# A nanobody against an archaeal glutaredoxin domain-containing protein

The nanobody covered a patch on an archaeal glutaredoxin domain-containing protein made up of a helical face, the loop leading into it and a neighbouring acidic loop. All structures and outcomes here came from computational prediction, and none was measured.

Target sequence: MDVTIYTKKDCDRCKAMKEFLNKYDISYTEKDIMNPEVGSELVKNDYITEHFCDENECIVITPVINIDGKWMYKEFFGINGFAEYRAKRFFNIG

Starting nanobody: EVQLVESGGGLVQPGGSLRLSCAASGRTFSTYAMAWFRQAPGQEREFVAGINKSGSETLYADSVRGRFTNSRDNSKNTLYLQMNSLRAEDTAVYYCAAVRGWLPDFVTRAMYWAYWGQGTLVTVSS

Backbone model:
């Protein structure tokens, strides 16, 4: 399972996701969207521009998550932020 | 997916004005953030002005702020650069550029932009 998370500084949702992955020893690659190469990669991706951007700005919500080539957000986050029960279900954690 | 064609370049005296246009075709213009860059001989492309998809935010290089106005007309699929109070150092090939997303911290970098026009030459000379 190839987990990549795209994060930024001072992001509580990012912190919550990383704390979960670390707690259950799930390996991941972290990419900082404030790195211009990372930001450029994301804004050239049609899925990202369709789902993570609005009419004014791109990457309006973080973290952006890619697992085995699939872009994800709602699998881990609900109305109240990080949803640990969704994450446990996704990673098959008892 | 978008093709960009600049026009409006030419020879102008210092203090003069020019209006550049960038006509877009292909994919819907309103889905792109847009920018102007320029390149003088022997130099790298330099950011001039950028504008987000809605037109609600514009950014300018310090060297052109107050003299140039970047605007867009989404109904005509056209980006404009009104250049006033032109100086010899404004001489360059001007390019329009497009990308699907607006990240204001990165838009001044040429590598950020996905689609480019072929350019239009502006010469400011007495």

Numbering runs sequentially along each chain rather than by an antibody scheme. The nanobody reached the target mainly through CDR2 and CDR3. Each design was made from, and compared with, the best one so far, called the template.

## 1. F106L

Per the model, F106L probably enhanced recognition of the target. In CDR3, Phe106 had spread across target Ile33, Met34, Asn35, Pro36 and Gly39, while leucine kept only Met34, Pro36 and Gly39. A smaller nonpolar side chain may have fitted the start of the helix more comfortably. This design became the template.

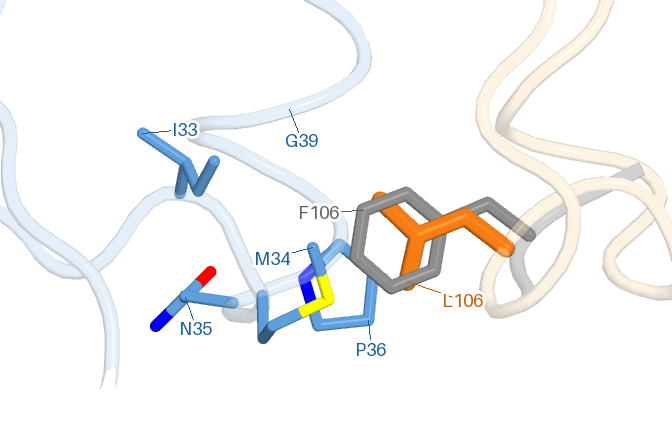
F106L beside target Met34, Pro36 and Gly39, with the old side chain gray, the new one orange and target residues blue. Only one of the repeated predictions is pictured each time, with dashes for its possible hydrogen bonds; the text follows the consensus of the predictions, so the two can differ.

## 2. E57I

The E57I variant was predicted to bind tighter than the template. The nanobody's Glu57, in CDR2, had sat near the target's own Glu57. Isoleucine removed that pairing of negative charges and rested against target Asn56, while nanobody Tyr112 gained a backbone hydrogen bond to target Ser40. Relief of repulsion plausibly outweighed the hydrogen bonds lost by nanobody Lys53 and Ser54. The replacement was kept.

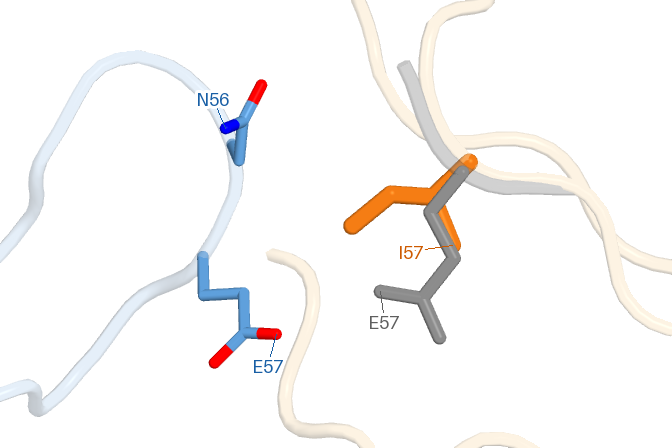
Nanobody replacement E57I beside target Asn56 and Glu57.

## 3. L103I

With L103I, predicted affinity increased. In the template, CDR3's Leu103 had touched target Cys58 and Ile59, and isoleucine also reached Gly39 and Val43 on the helix. Branching closer to the backbone may have helped it fill the nonpolar space between helix and loop. Ile103 was carried forward.

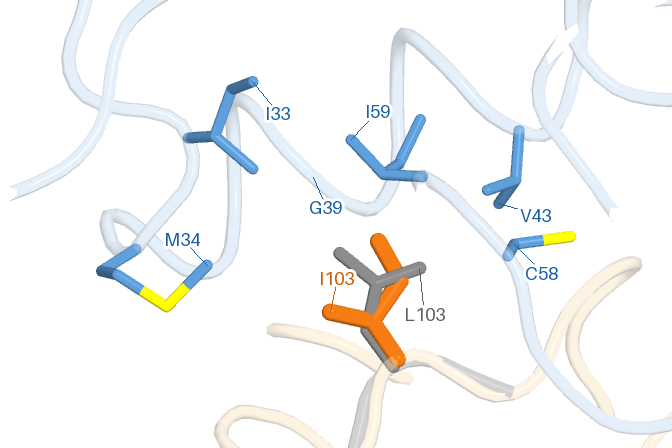
L103I among target Gly39, Val43, Cys58 and Ile59.

## 4. I57V and G101T

Together, I57V and G101T probably impaired recognition severely, according to the model. Nanobody Ile57 had lain against target Asn56 and Glu57, and Gly101 in CDR3 had grazed target Val43 and Cys58. The variant could not be placed reliably. Threonine may have crowded the site or restricted a backbone shape open to glycine, but this pair alone could not assign blame. Both were dropped.

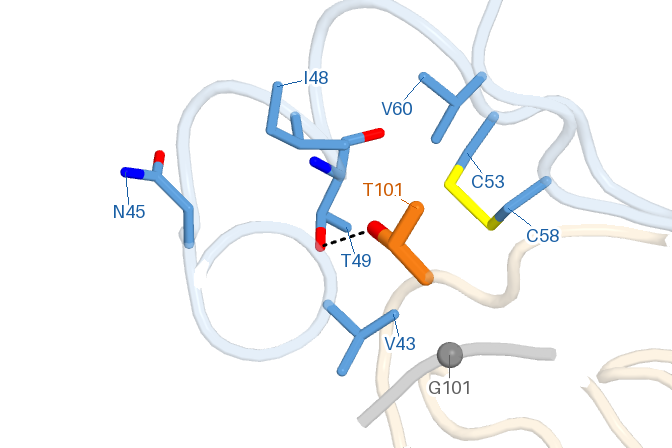
G101T with nearby target residues, including Val43, Thr49 and Cys58.

## 5. Y112F

The Y112F variant was expected to bind about as well as the template. Tyr112 in CDR3 had covered target Pro36, Gly39, Ser40 and Val43. Phenylalanine lost only Pro36 and kept the backbone hydrogen bond to Ser40, suggesting that the hydroxyl contributed little. The template retained tyrosine.

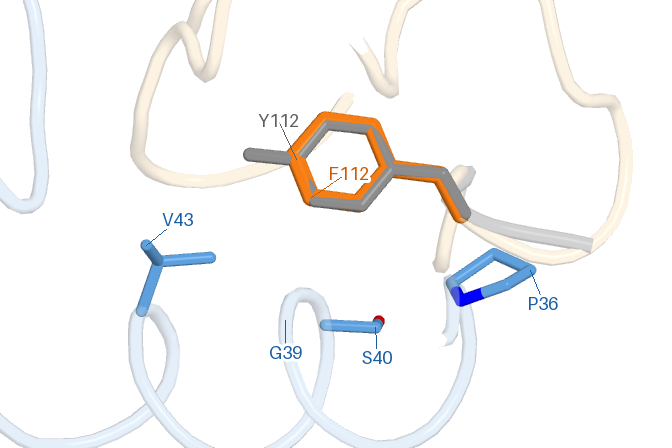
Y112F against target Pro36, Gly39, Ser40 and Val43.

## 6. S54N and I103D

After S54N and I103D, computed affinity fell sharply. Ser54 in CDR2 had only skimmed target Glu55 and Asn56, whereas Ile103 had nestled among target Gly39, Val43, Cys58 and Ile59. No dependable binding arrangement emerged. Burying a carboxylate among nonpolar groups was the likelier cause, although the replacements were not separated. Neither was kept.

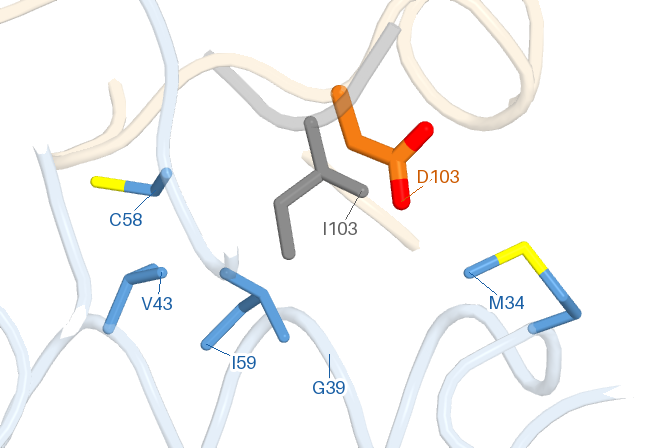
I103D laid onto the earlier design's pose, near target Gly39, Val43, Cys58 and Ile59.

## 7. Y112N

The model indicated that Y112N probably did severe harm to recognition. Asparagine hydrogen-bonded to the backbone of target Pro36 and still touched Ser40, but gave up Gly39, Val43 and the backbone bond to Ser40. CDR2's contacts with target Asn56 and Glu57 also shifted or disappeared. A small polar group apparently could not stand in for a broad ring on this helix. Tyr112 stayed.

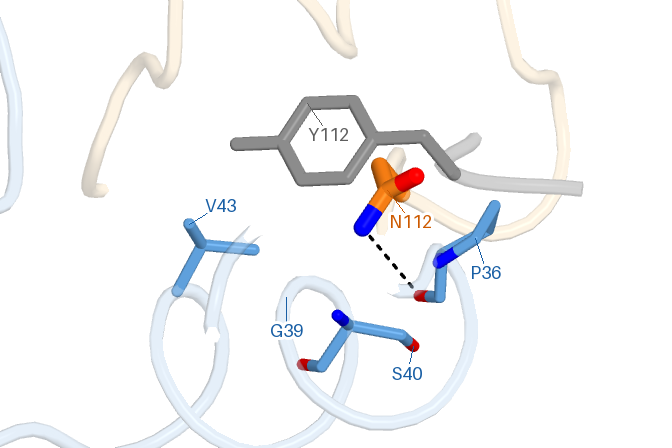
Y112N beside target Pro36, Gly39, Ser40 and Val43.

## 8. K53H and L106Y

The variant with K53H and L106Y was predicted to bind far more weakly than the template. Lys53 in CDR2 had leaned on target Glu55, and Leu106 on target Met34 and Pro36. The model found no convincing complex. Losing a positive charge beside the acidic loop could have hurt, as could returning a bulky ring to position 106. Both were discarded.

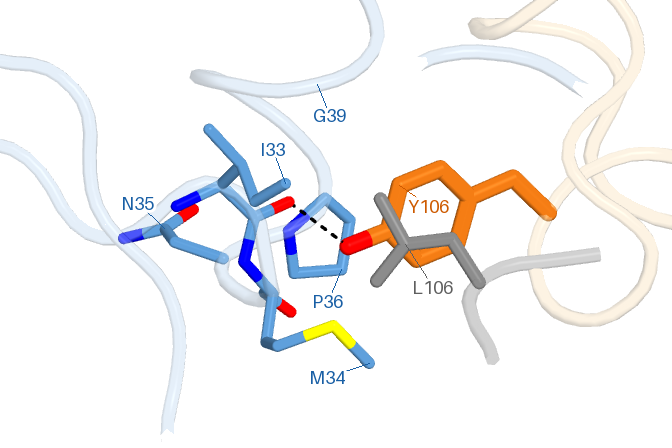
L106Y near target residues Ile33 through Pro36 and Gly39.

## 9. R100H and D105G

As a result of R100H and D105G, both in CDR3, modelled affinity rose. Arg100 had formed a salt bridge with target Asp46 and a hydrogen bond to the backbone of target Lys44. Histidine lost both and lay against Val43 and Lys44, while nanobody Tyr112 lost contact with Val43. Asp105 had rested on target Met34, which glycine scarcely reached.

The contacts did not readily explain the gain. Removing a positive charge beside Lys44, or a negative one beside nonpolar Met34, may have helped, but neither was tested alone. Both entered the template.

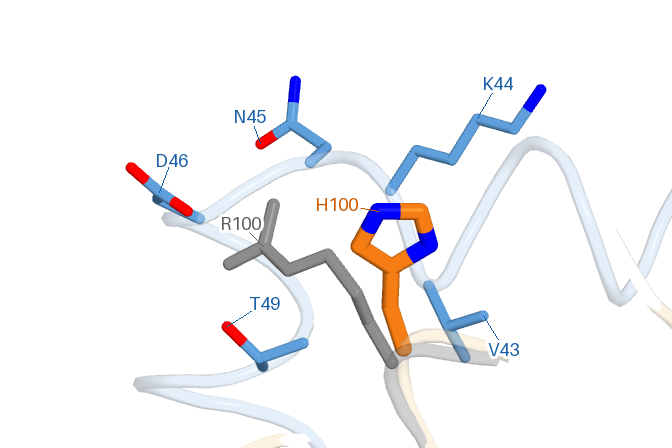
R100H near target Val43, Lys44 and Asp46.

## 10. P104L

Per the model, P104L probably weakened recognition. Pro104 in CDR3 had sat against target Glu57, whereas leucine only brushed Glu57 and Met34. Proline's ring restrains the backbone and may have held the loop in shape around Ile103. The template was unchanged.

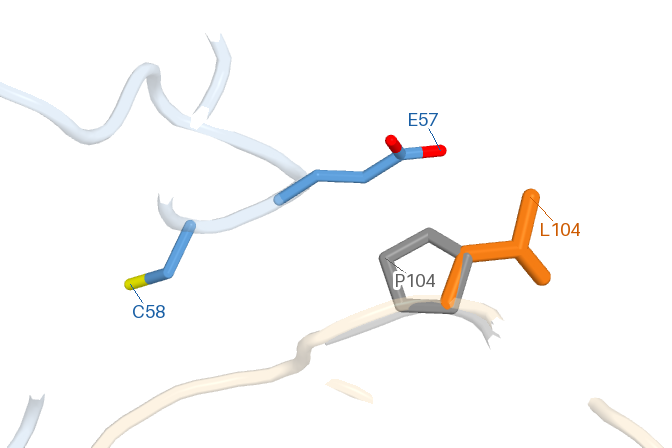
P104L beside target Glu57 and Cys58.

## 11. P104F

The P104F variant was expected to bind more weakly than the template. Phenylalanine preserved the contact with target Glu57, but nanobody Ile57 lost its own contact there and Tyr112 left target Pro36. Touching Glu57 was apparently not enough, which again pointed to proline's effect on loop shape. Pro104 remained.

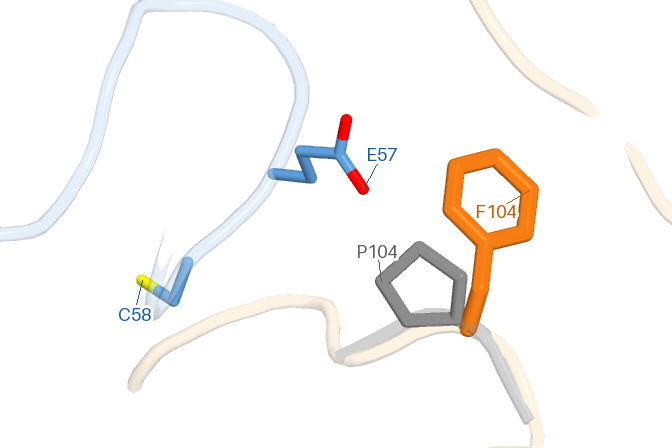
P104F beside target Glu57 and Cys58.

## 12. M111R

With M111R, predicted affinity held. Met111 in CDR3 had lain along target Pro36 and Glu37. Arginine kept both contacts and added a salt bridge to Glu37, perhaps worth little because water competes well for surface charges. It was not adopted.

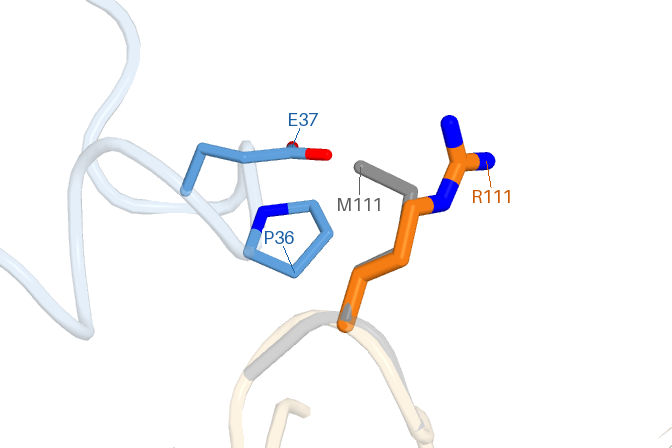
M111R beside target Pro36 and Glu37.

## 13. S54T and I103Q

In the model, S54T with I103Q probably impaired recognition greatly. Nanobody Ser54 had been in marginal contact with target Asn56, and Ile103 had bridged the target's helix and its Cys58 and Ile59. The variant had no trustworthy placement. Like design 6, it suggested that the site around 103 disfavored polar groups, but both designs also altered Ser54, leaving the cause uncertain. Neither replacement was kept.

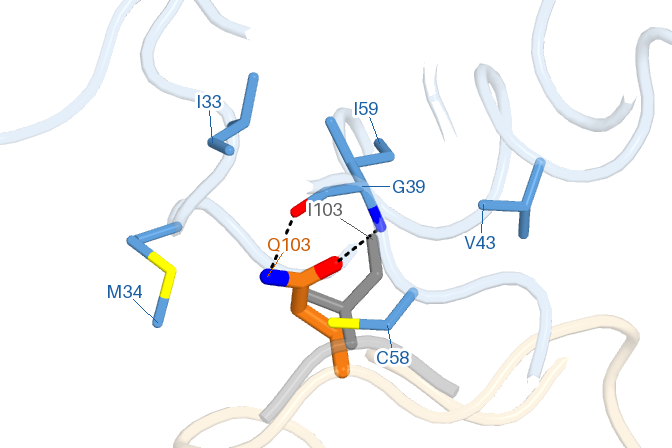
I103Q among target residues including Gly39, Val43, Cys58 and Ile59.

## 14. L106G

The L106G variant was computed to bind far more weakly than the template. Without a side chain, position 106 made only glancing contact with target Met34 and Pro36, and nanobody His100 came away from target Val43 and Lys44. New contacts from nanobody Val99 and Met111 did not compensate. The position seemed to need some nonpolar bulk, and a second consecutive glycine may also have loosened CDR3. Leu106 stayed.

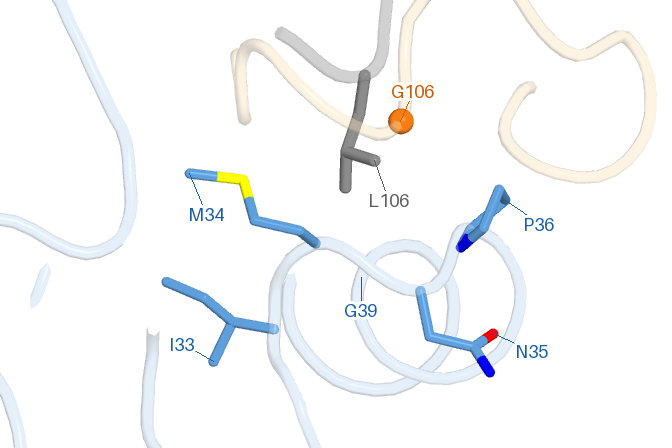
L106G near target Met34, Pro36 and Gly39.

## 15. I57V

After I57V alone, predicted affinity was about the same. Valine still touched target Asn56 but no longer reached target Glu57, and nanobody Tyr112 lost target Pro36. This fitted the idea that removing the charge mattered more than side-chain length. It also made G101T the stronger suspect in design 4, although the template had since changed. Ile57 was retained.

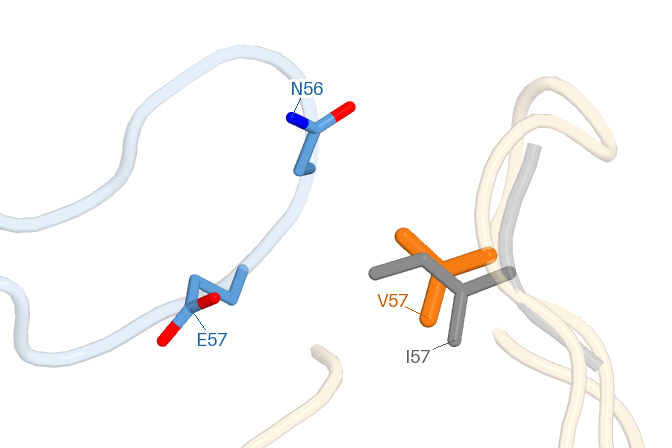
Nanobody replacement I57V beside target Asn56 and Glu57.

## 16. L106I

Per the model, L106I probably left recognition intact. Isoleucine kept leucine's contact with target Met34 but not with Pro36. A medium-sized aliphatic side chain seemed sufficient, whichever way it branched. The template kept leucine.

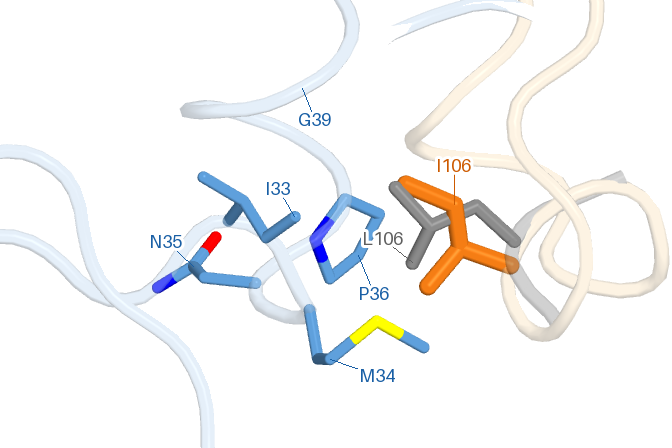
L106I near target Met34, Pro36 and Gly39.

## 17. N52Q and Y112L

The variant with N52Q and Y112L was predicted to bind far more weakly than the template. In CDR2, Asn52 had hydrogen-bonded to the backbone of target Asn56. The longer glutamine merely touched that residue, and nanobody Ser56 lost its bond to it too. Leu112 reached only target Val43, abandoning Pro36, Gly39 and Ser40. New contacts elsewhere did not make up the loss, and either replacement could have been responsible. Both were dropped.

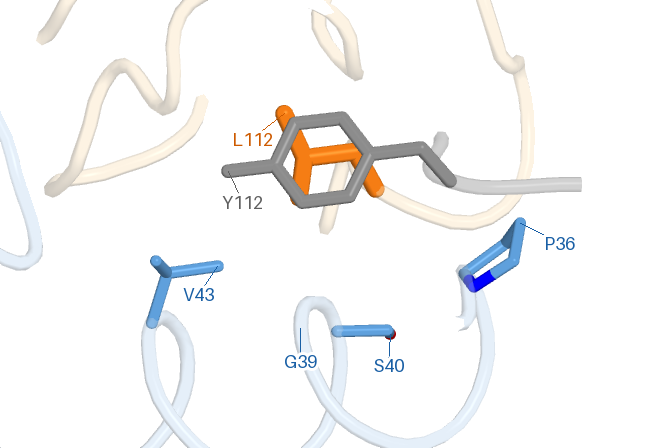
Y112L near target Pro36, Gly39, Ser40 and Val43.

## 18. I103M

As a result of I103M, expected affinity changed little. Methionine kept isoleucine's contacts with target Gly39, Val43, Cys58 and Ile59 and added Ile33. A flexible nonpolar chain apparently suited the site too, though its extra reach brought no clear benefit. Ile103 stayed.

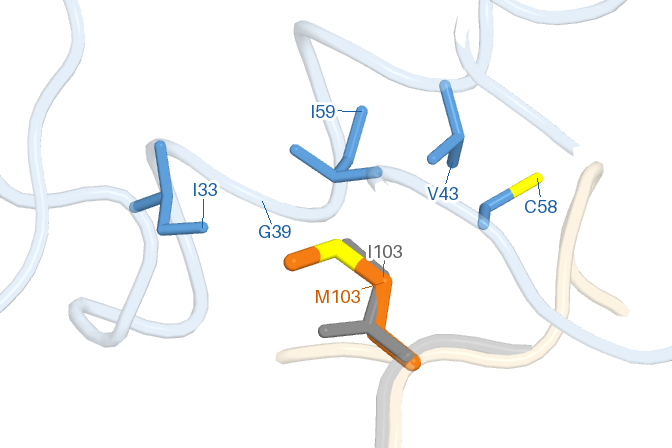
I103M among target Ile33, Gly39, Val43, Cys58 and Ile59.

## The resulting nanobody

Design 9 was the best overall, carrying E57I, R100H, L103I, D105G and F106L. It had a confidently modelled interface and was predicted to bind far better than the starting nanobody.

Final nanobody: EVQLVESGGGLVQPGGSLRLSCAASGRTFSTYAMAWFRQAPGQEREFVAGINKSGSITLYADSVRGRFTNSRDNSKNTLYLQMNSLRAEDTAVYYCAAVHGWIPGLVTRAMYWAYWGQGTLVTVSS

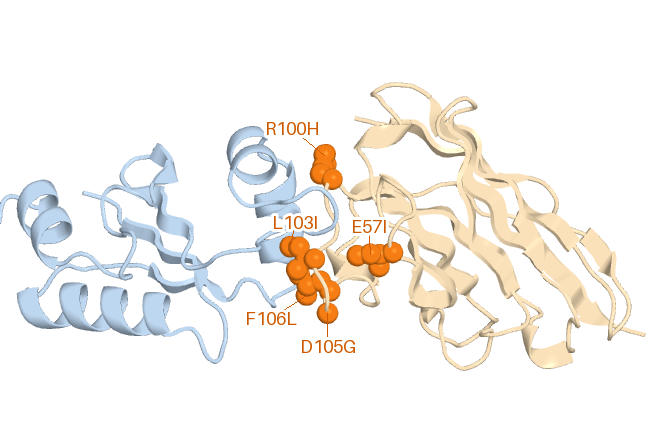
The whole final complex, with the target pale blue, the nanobody pale orange and side chains that differ from the start as orange spheres.

## What the predictions favored on this target

The predictions favored nonpolar CDR3 side chains on and beside the target's helix. Position 103 did best with isoleucine or methionine among target Gly39, Val43, Cys58 and Ile59. Position 106 suited leucine or isoleucine against target Met34, and position 112 an aromatic ring over target Gly39 and Ser40. Proline was preferred at 104, and His100 and Gly105 were favored as a pair. Position 111 accepted methionine or arginine.

At the acidic loop, position 57 favored uncharged isoleucine or valine. The best design also retained hydrogen bonds from nanobody Asn52 and Ser56 to target Asn56, and a backbone pairing between nanobody Trp102 and target Cys58.

The predictions argued against a negative charge facing target Glu57, glycine or phenylalanine at 106, asparagine at 112, and leucine or phenylalanine at 104. Polar residues at 103, threonine at 101, tyrosine at 106 and leucine at 112 were also suspect, though each appeared only alongside another replacement.